Biochemist: The target is a troponin C-like protein from Apocrita: SGEISFQDFCSLSSRFMEEDTDTEAMQQELREAFRLYDREGNGYITTDVFRDILHELDDALSPEELDMIIDEVDADGSGTVDFEEFMEVMTG

The starting nanobody, numbered sequentially along its chain, is: QVQLVESGGGLVQAGGSLRLSCAASGRTSRLFQMGWFRQAPGKEREFVAAIRLLIGSTYYADSVKGRFTISRDNAKNTVYLQMNSLKPEDTAVYYCAAFRGLLFSGSESRWAYWGQGTQVTVSS

Backbone model:
Amino acid sequence: SGEISFQDFCSLSSRFMEEDTDTEAMQQELREAFRLYDREGNGYITTDVFRDILHELDDALSPEELDMIIDEVDADGSGTVDFEEFMEVMTG
Amino acid sequence: QVQLVESGGGLVQAGGSLRLSCAASGRTSRLFQMGWFRQAPGKEREFVAAIRLLIGSTYYADSVKGRFTISRDNAKNTVYLQMNSLKPEDTAVYYCAAFRGLLFSGSESRWAYWGQGTQVTVSS
Repeated sequence: SGEISFQDFCSLSSRFMEEDTDTEAMQQELREAFRLYDREGNGYITTDVFRDILHELDDALSPEELDMIIDEVDADGSGTVDFEEFMEVMTG
Repeated sequence: QVQLVESGGGLVQAGGSLRLSCAASGRTSRLFQMGWFRQAPGKEREFVAAIRLLIGSTYYADSVKGRFTISRDNAKNTVYLQMNSLKPEDTAVYYCAAFRGLLFSGSESRWAYWGQGTQVTVSS
């Protein structure tokens, strides 16, 4: 839900990264995670915030690997990820 | 916009090994996962293994853990499936698949791109 802590969300999302998951439930959890970081409702998060989310989802990711993902996602160099991009990158 | 071409299938005796390859071409940016599914005669297509291309994380079906290894060569846009200790029940058409999401799914409906398949036959 939108009231779970960031750490609780990351624990749930880590399970989604390793197991076959229900798309509706996964989408709802990702939506709530996005809102946690976009509390003013601007419709985007910074790439720094996205980087933190990725690291929480998989703590084995090195700084170099995180940079590679961010560079691939932020190809236009905006420094932000809107909700549609976030969902597409996470779920495909 | 993404083409996948498998190779390396064939006939092998039980206990033997094979290595499958899958080369990706076309628009491969943001192609975050590649993997393998297989379909035995008269059965549904099933997940075998996947790898996240940027970071190297791997996932395996229980039936192949410890025997199969998926790996990648990003310079060649190619993934490999090393299949060891092969059993007759591994006999199937093996399909390479790919999609653009970071989150793993073993459901074939999430995988957008598919190869033509390569036959693996394990004789007893």

Structural biologist: Every structure and change in binding here is computed, and none is confirmed by measurement.

Biochemist: How would you characterise the predicted impact of Y59→H, in the binder's CDR2, on the bound state?

Structural biologist: The starting design has no reliable pose from which to read Y59's contacts. The modelled bound state is stabilised, and this variant becomes the working design. H59 rests against target E18 and hydrogen-bonds to its backbone, so the smaller polar ring may suit this loop.

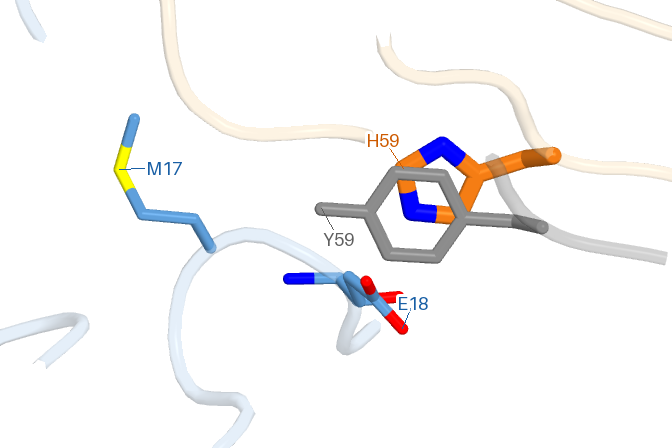
Y59→H beside target M17 and E18, with the old side chain gray, the new one orange and target residues blue. Only one of the repeated predictions is pictured each time, with dashes for its possible hydrogen bonds; the text goes by what most predictions agree on, which may be fewer bonds.

Biochemist: Binder S29, in CDR1, grazes target E72. R110, in CDR3, salt-bridges target D22 and hydrogen-bonds to T91. Is predicted binding preserved, improved or reduced following S29→Y + R110→M?

Structural biologist: Greatly reduced, with no dependable pose. Methionine cannot form that salt bridge, though either swap could be responsible.

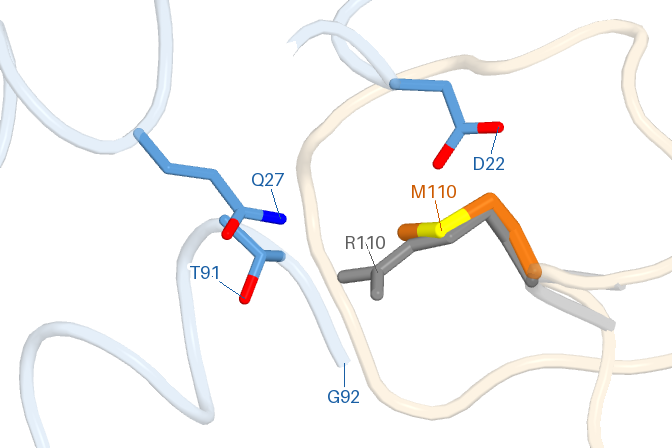
R110→M near target D22 and T91, overlaid on the earlier pose.

Biochemist: Binder L54, in CDR2, lies against the target's helical I69 and E72. What is the expected affinity change for L54→W?

Structural biologist: A large decrease, and the binder's placement becomes uncertain. Tryptophan is probably too bulky to sit against this helix.

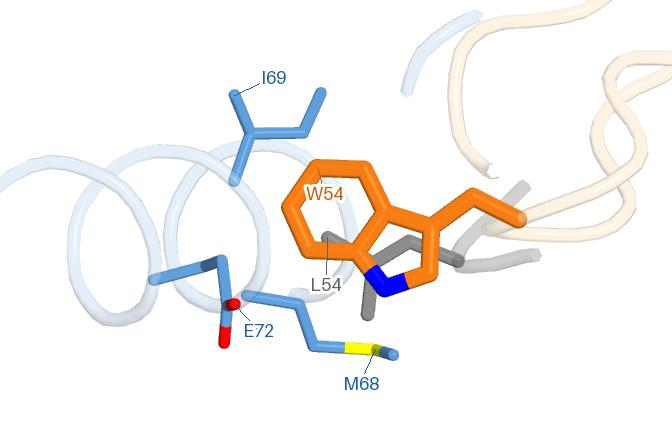
Binder L54→W beside target M68, I69 and E72.

Biochemist: Binder L102, in CDR3, touches target I69 and V89 and pairs backbones with V89 and M90. Is modelled binding stronger or weaker with L102→F?

Structural biologist: Much weaker, without a credible pose. The site is hydrophobic, but a rigid ring may push the pairing backbones apart.

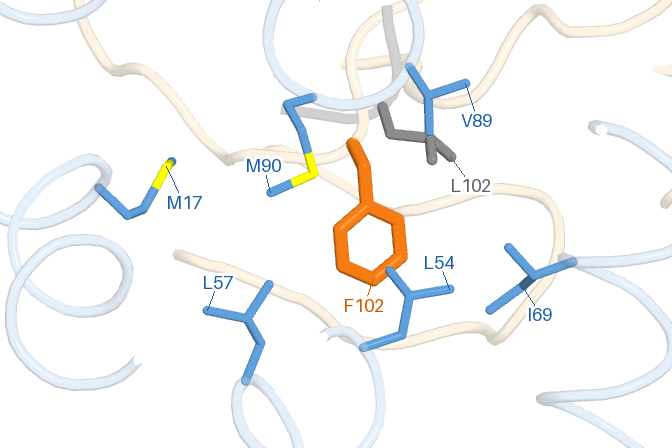
L102→F among target M17, I69, V89 and M90.

Biochemist: Binder R52, in CDR2, leans on target M17 and hydrogen-bonds to its backbone. Would you expect R52→I to destabilise the complex?

Structural biologist: Yes, it is likely badly destabilised, and no clear pose emerges. Isoleucine cannot make that hydrogen bond, and branching so near the backbone may fit poorly here.

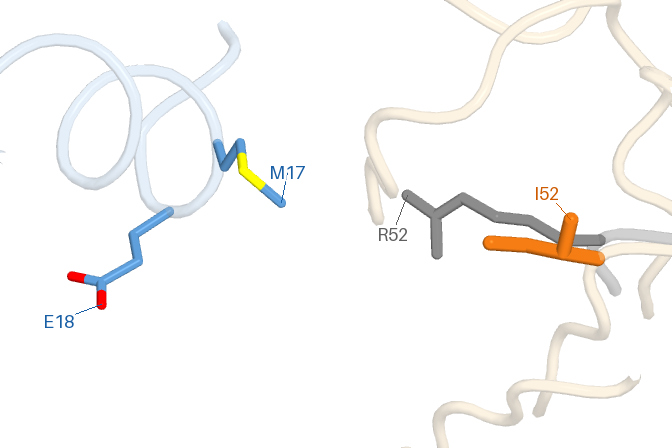
R52→I beside target M17 and E18.

Biochemist: Binder I55, in CDR2, contacts target E65 and I69, while R100, in CDR3, skims E88, V89 and G92. Would I55→Y + R100→F improve on the working design?

Structural biologist: No, it is a major predicted setback, leaving the pose unresolved. Crowding at the helix or lost charge near target E88 could explain it, but the swaps cannot be separated.

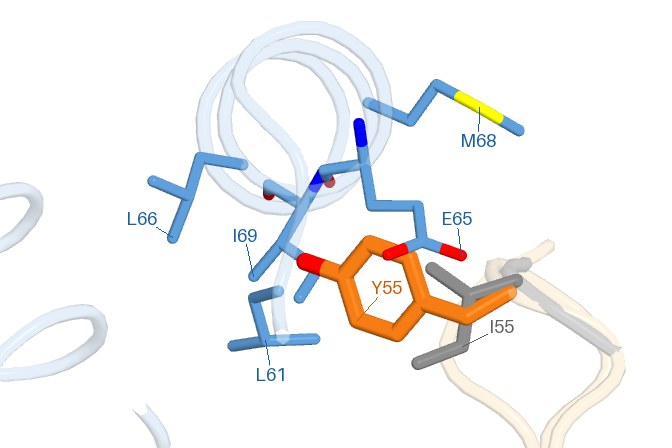
I55→Y near target E65, M68 and I69, overlaid on the earlier pose.

Biochemist: Back to binder R110, which bridges target D22 and T91. How does R110→Y alone affect the modelled bound state?

Structural biologist: It is strongly destabilised, with no trustworthy pose. Tyrosine can hydrogen-bond but is uncharged, suggesting that the positive charge facing target D22 matters.

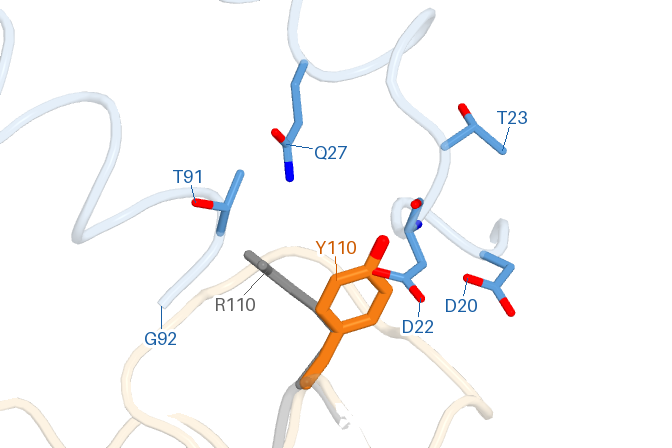
R110→Y near target D22 and T91, overlaid on the earlier pose.

Biochemist: Binder G101, in CDR3, brushes the target's tail from E88 to G92. Does G101→S preserve, improve or reduce predicted binding?

Structural biologist: It reduces it sharply, and the pose is lost. The loop may need glycine's small size or its unusual backbone angles.

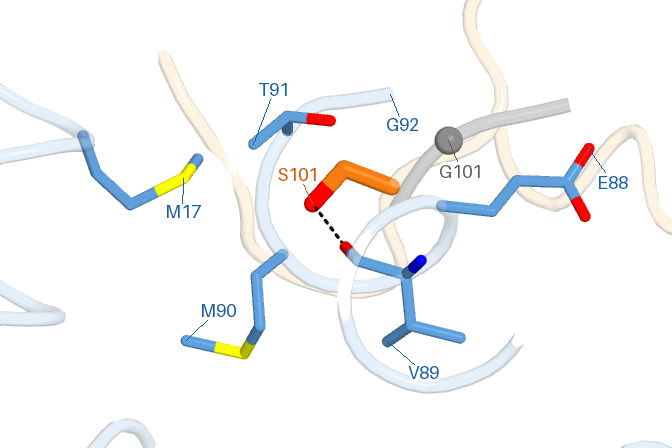
G101→S alongside target E88 to G92.

Biochemist: In CDR3, binder L103 nestles among target M17, T21, L30 and M90, and F104 pairs backbones with T21. What affinity change do you expect for L103→R + F104→I?

Structural biologist: A steep decrease, with no convincing placement. Putting a charge among largely hydrophobic neighbours could be costly, although F104→I may contribute too.

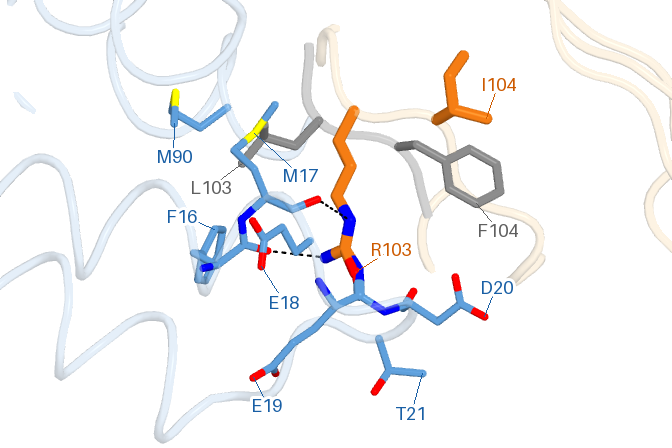
L103→R + F104→I near target F16, M17, T21 and M90.

Biochemist: Binder L103 also pairs backbones with target M90. With L103→F alone, is computed binding stronger or weaker?

Structural biologist: Stronger, making this the working design. The pose shifts: F103 gives up that pairing and meets target M17, L54, L57 and M90, a greasy patch that plausibly suits its ring. Binder R30 and R52 gain salt bridges to target E88 and D58, respectively, so the benefit may not be purely local.

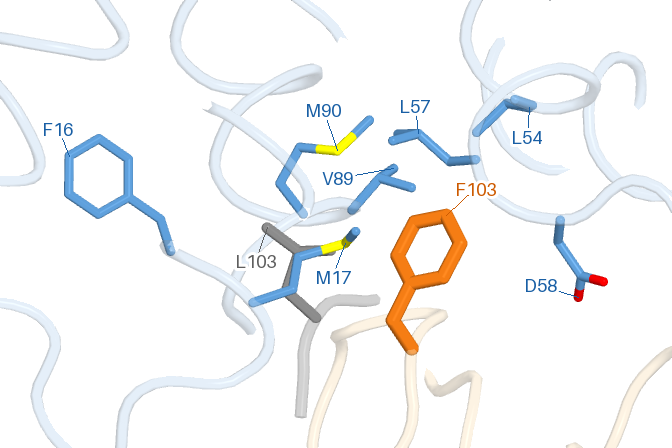
L103→F among target M17, L54, L57 and M90.

Biochemist: Binder R100 now rests on target E88. Would you expect R100→Y to destabilise the complex?

Structural biologist: Yes, likely severely. Y100 keeps that contact and adds backbone pairing with target G92, but binder R30 loses its hold on target E72, V73 and E88. Those losses, and the missing positive charge, may outweigh the gains.

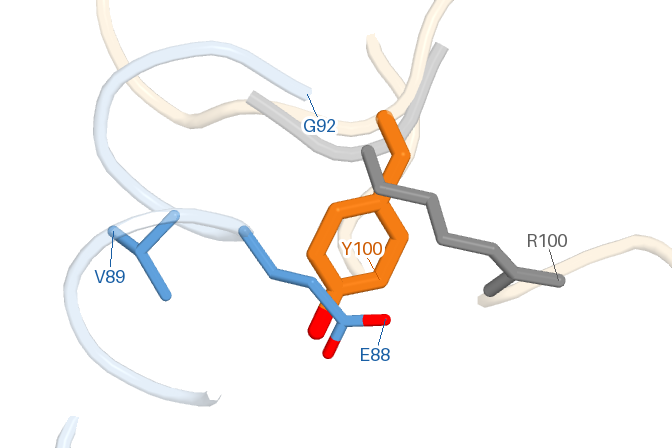
R100→Y beside target E88, V89 and G92.

Biochemist: With binder R100 on target E88 and binder F103 in the greasy patch, would R100→G + F103→A be an improvement?

Structural biologist: No, a large predicted setback, with no settled pose. Both swaps strip away contacting side chains, so neither takes the blame alone.

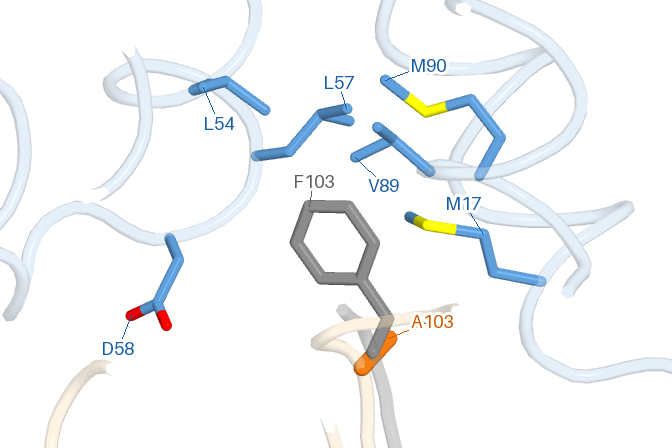
F103→A near target M17, L54, L57 and M90, overlaid on the earlier pose.

Biochemist: Binder F99, in CDR3, only grazes target T91 and G92, while F103 occupies that patch. What does F99→K + F103→L do to the modelled bound state?

Structural biologist: It stabilises it, and both swaps carry forward. The pose shifts again. K99 salt-bridges target D22 and hydrogen-bonds to the T91 and G92 backbones. L103 contacts target F16, T21, D22 and M90, regaining its backbone pairing. Since this design differs from the Y59→H variant only by K99, the lysine probably drives the gain.

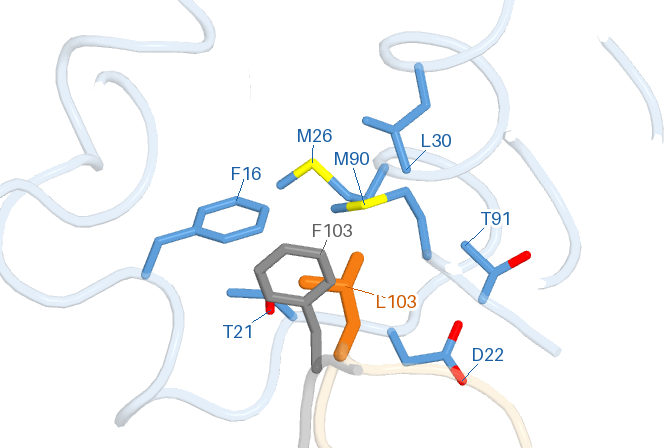
F103→L among target F16, T21, D22 and M90, with the old binder overlaid on the new pose.

Biochemist: From that position against target F16, T21, D22 and M90, does binder L103→V preserve, improve or reduce predicted binding?

Structural biologist: It reduces it. V103 still pairs with target M90 but no longer reaches T21, and binder F104 loses its backbone bond to target D22. Valine seems too short.

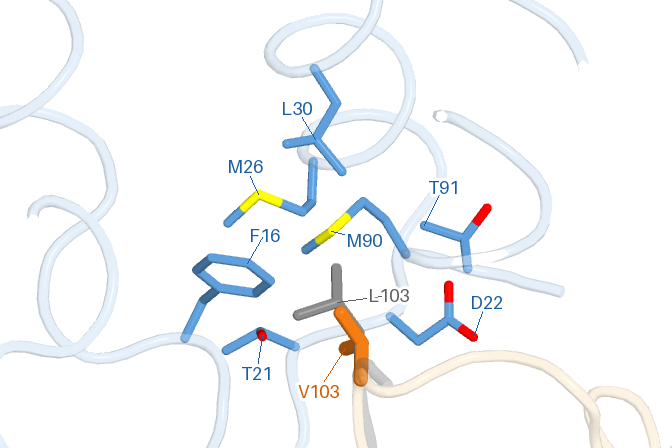
L103→V among target F16, T21, D22 and M90.

Biochemist: Binder L102 now touches target M17, I69 and V89, retaining its backbone pairing. What is the expected affinity change for L102→N?

Structural biologist: A large decrease, and the pose becomes unreliable. Asparagine is near leucine's size but polar. Together with L102→F, this suggests that both shape and hydrophobicity count.

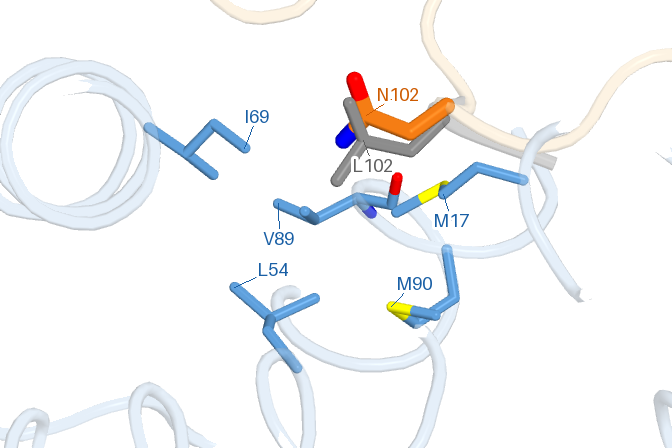
L102→N near target M17, I69, V89 and M90, overlaid on the earlier pose.

Biochemist: Binder L103 still sits by target F16, T21, D22 and M90. Is modelled binding stronger or weaker for L103→Y?

Structural biologist: Weaker. Y103 contacts target M17, L54 and M90, much as phenylalanine does, and loses the backbone pairing. Its hydroxyl may suit that patch poorly, or a ring may be less useful once binder K99 is present.

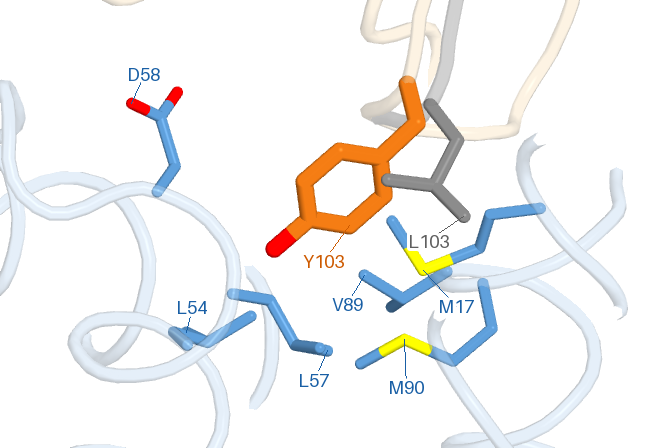
L103→Y near target M17, L54 and M90, with the old binder overlaid on the new pose.

Biochemist: Binder G101 now pairs backbones with target G92, and R110 bonds to target D22 and the T91 backbone. Would you expect G101→A + R110→K to destabilise the complex?

Structural biologist: Yes, it is likely destabilised. K110 keeps the salt bridge but loses the hydrogen bond to target T91. A101 touches T91, yet both it and binder K99 lose their bonds to target G92. Either swap could be the cause.

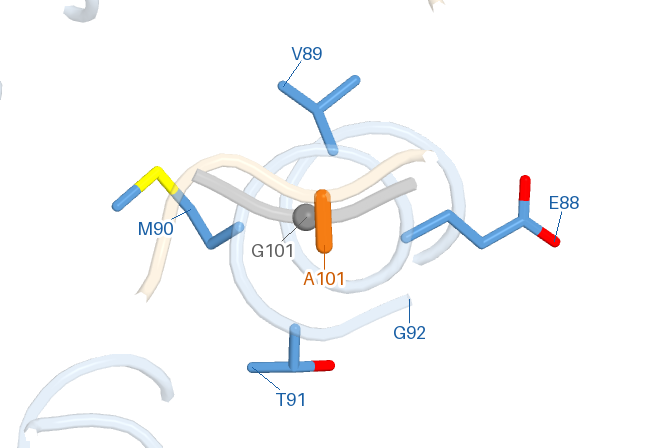
G101→A beside target M90, T91 and G92.

Biochemist: Binder R30, in CDR1, hydrogen-bonds to target E72 through its backbone and salt-bridges E85. Binder L54 lies on target M68 and E72. Would R30→L + L54→G improve on the working design?

Structural biologist: No, it is a serious predicted setback, with no firm pose. A charge and a hydrophobic contact go together, so their shares are unknown.

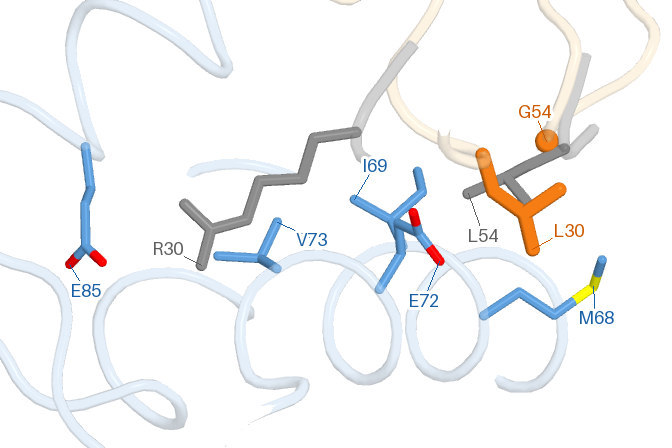
Binder R30→L + L54→G near target M68, E72 and E85, overlaid on the earlier pose.

Biochemist: Binder R52 again touches target M17 and hydrogen-bonds to its backbone. How would you characterise the predicted impact of R52→L?

Structural biologist: The bound state is stabilised, and the swap is kept. L52 loses the hydrogen bond but nestles against target F16 and M17, while binder L102 and F104 gain contacts with F16. Hydrophobic packing apparently compensates. The contrast with R52→I may reflect leucine's different branching, or the K99 now present.

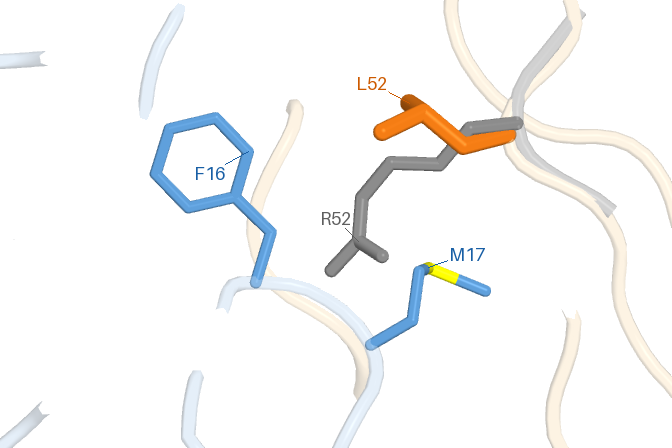
R52→L beside target F16 and M17.

Biochemist: Which design is best overall?

Structural biologist: The one carrying R52→L + Y59→H + F99→K, which has a confidently modelled interface and is predicted to bind far better than the start: QVQLVESGGGLVQAGGSLRLSCAASGRTSRLFQMGWFRQAPGKEREFVAAILLLIGSTHYADSVKGRFTISRDNAKNTVYLQMNSLKPEDTAVYYCAAKRGLLFSGSESRWAYWGQGTQVTVSS

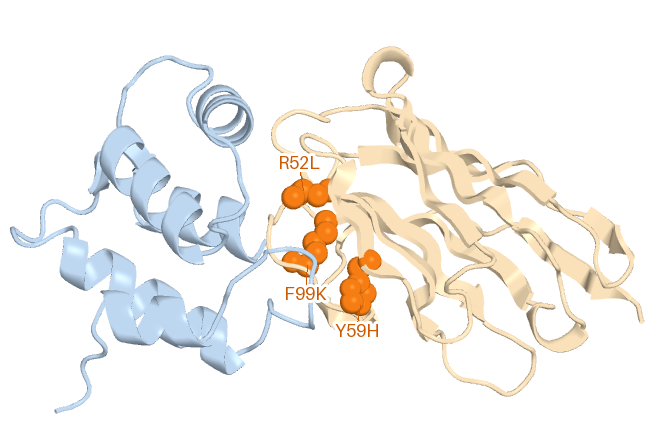
The final complex, with the target pale blue, the binder pale orange and side chains differing from the start as orange spheres.

Biochemist: What does this target want from a binder?

Structural biologist: The predictions favour a CDR3 that pairs backbones with the target's V89–G92 tail and with F16, T21 and D22. Glycine suits binder position 101, and leucines at 102 and 103 cover target F16, V89 and M90. Phenylalanine at 103 helps before K99 arrives, but is untested alongside it.

Around that core, they favour positive charge on the binder, with K99 and R110 at target D22 and R100 by E88. In CDR2, leucine at 52 and histidine at 59 suit the target's F16–E19 loop. Binder L54, I55 and R30 lie along the target's E65–V73 helix, though the latter two are only changed in combination.

The predictions argue against aromatic rings at binder 54, 100, 102 and 110, enlarging G101, a polar residue at 102, and valine or tyrosine at 103. Even isoleucine for leucine at 52 should not be assumed equivalent.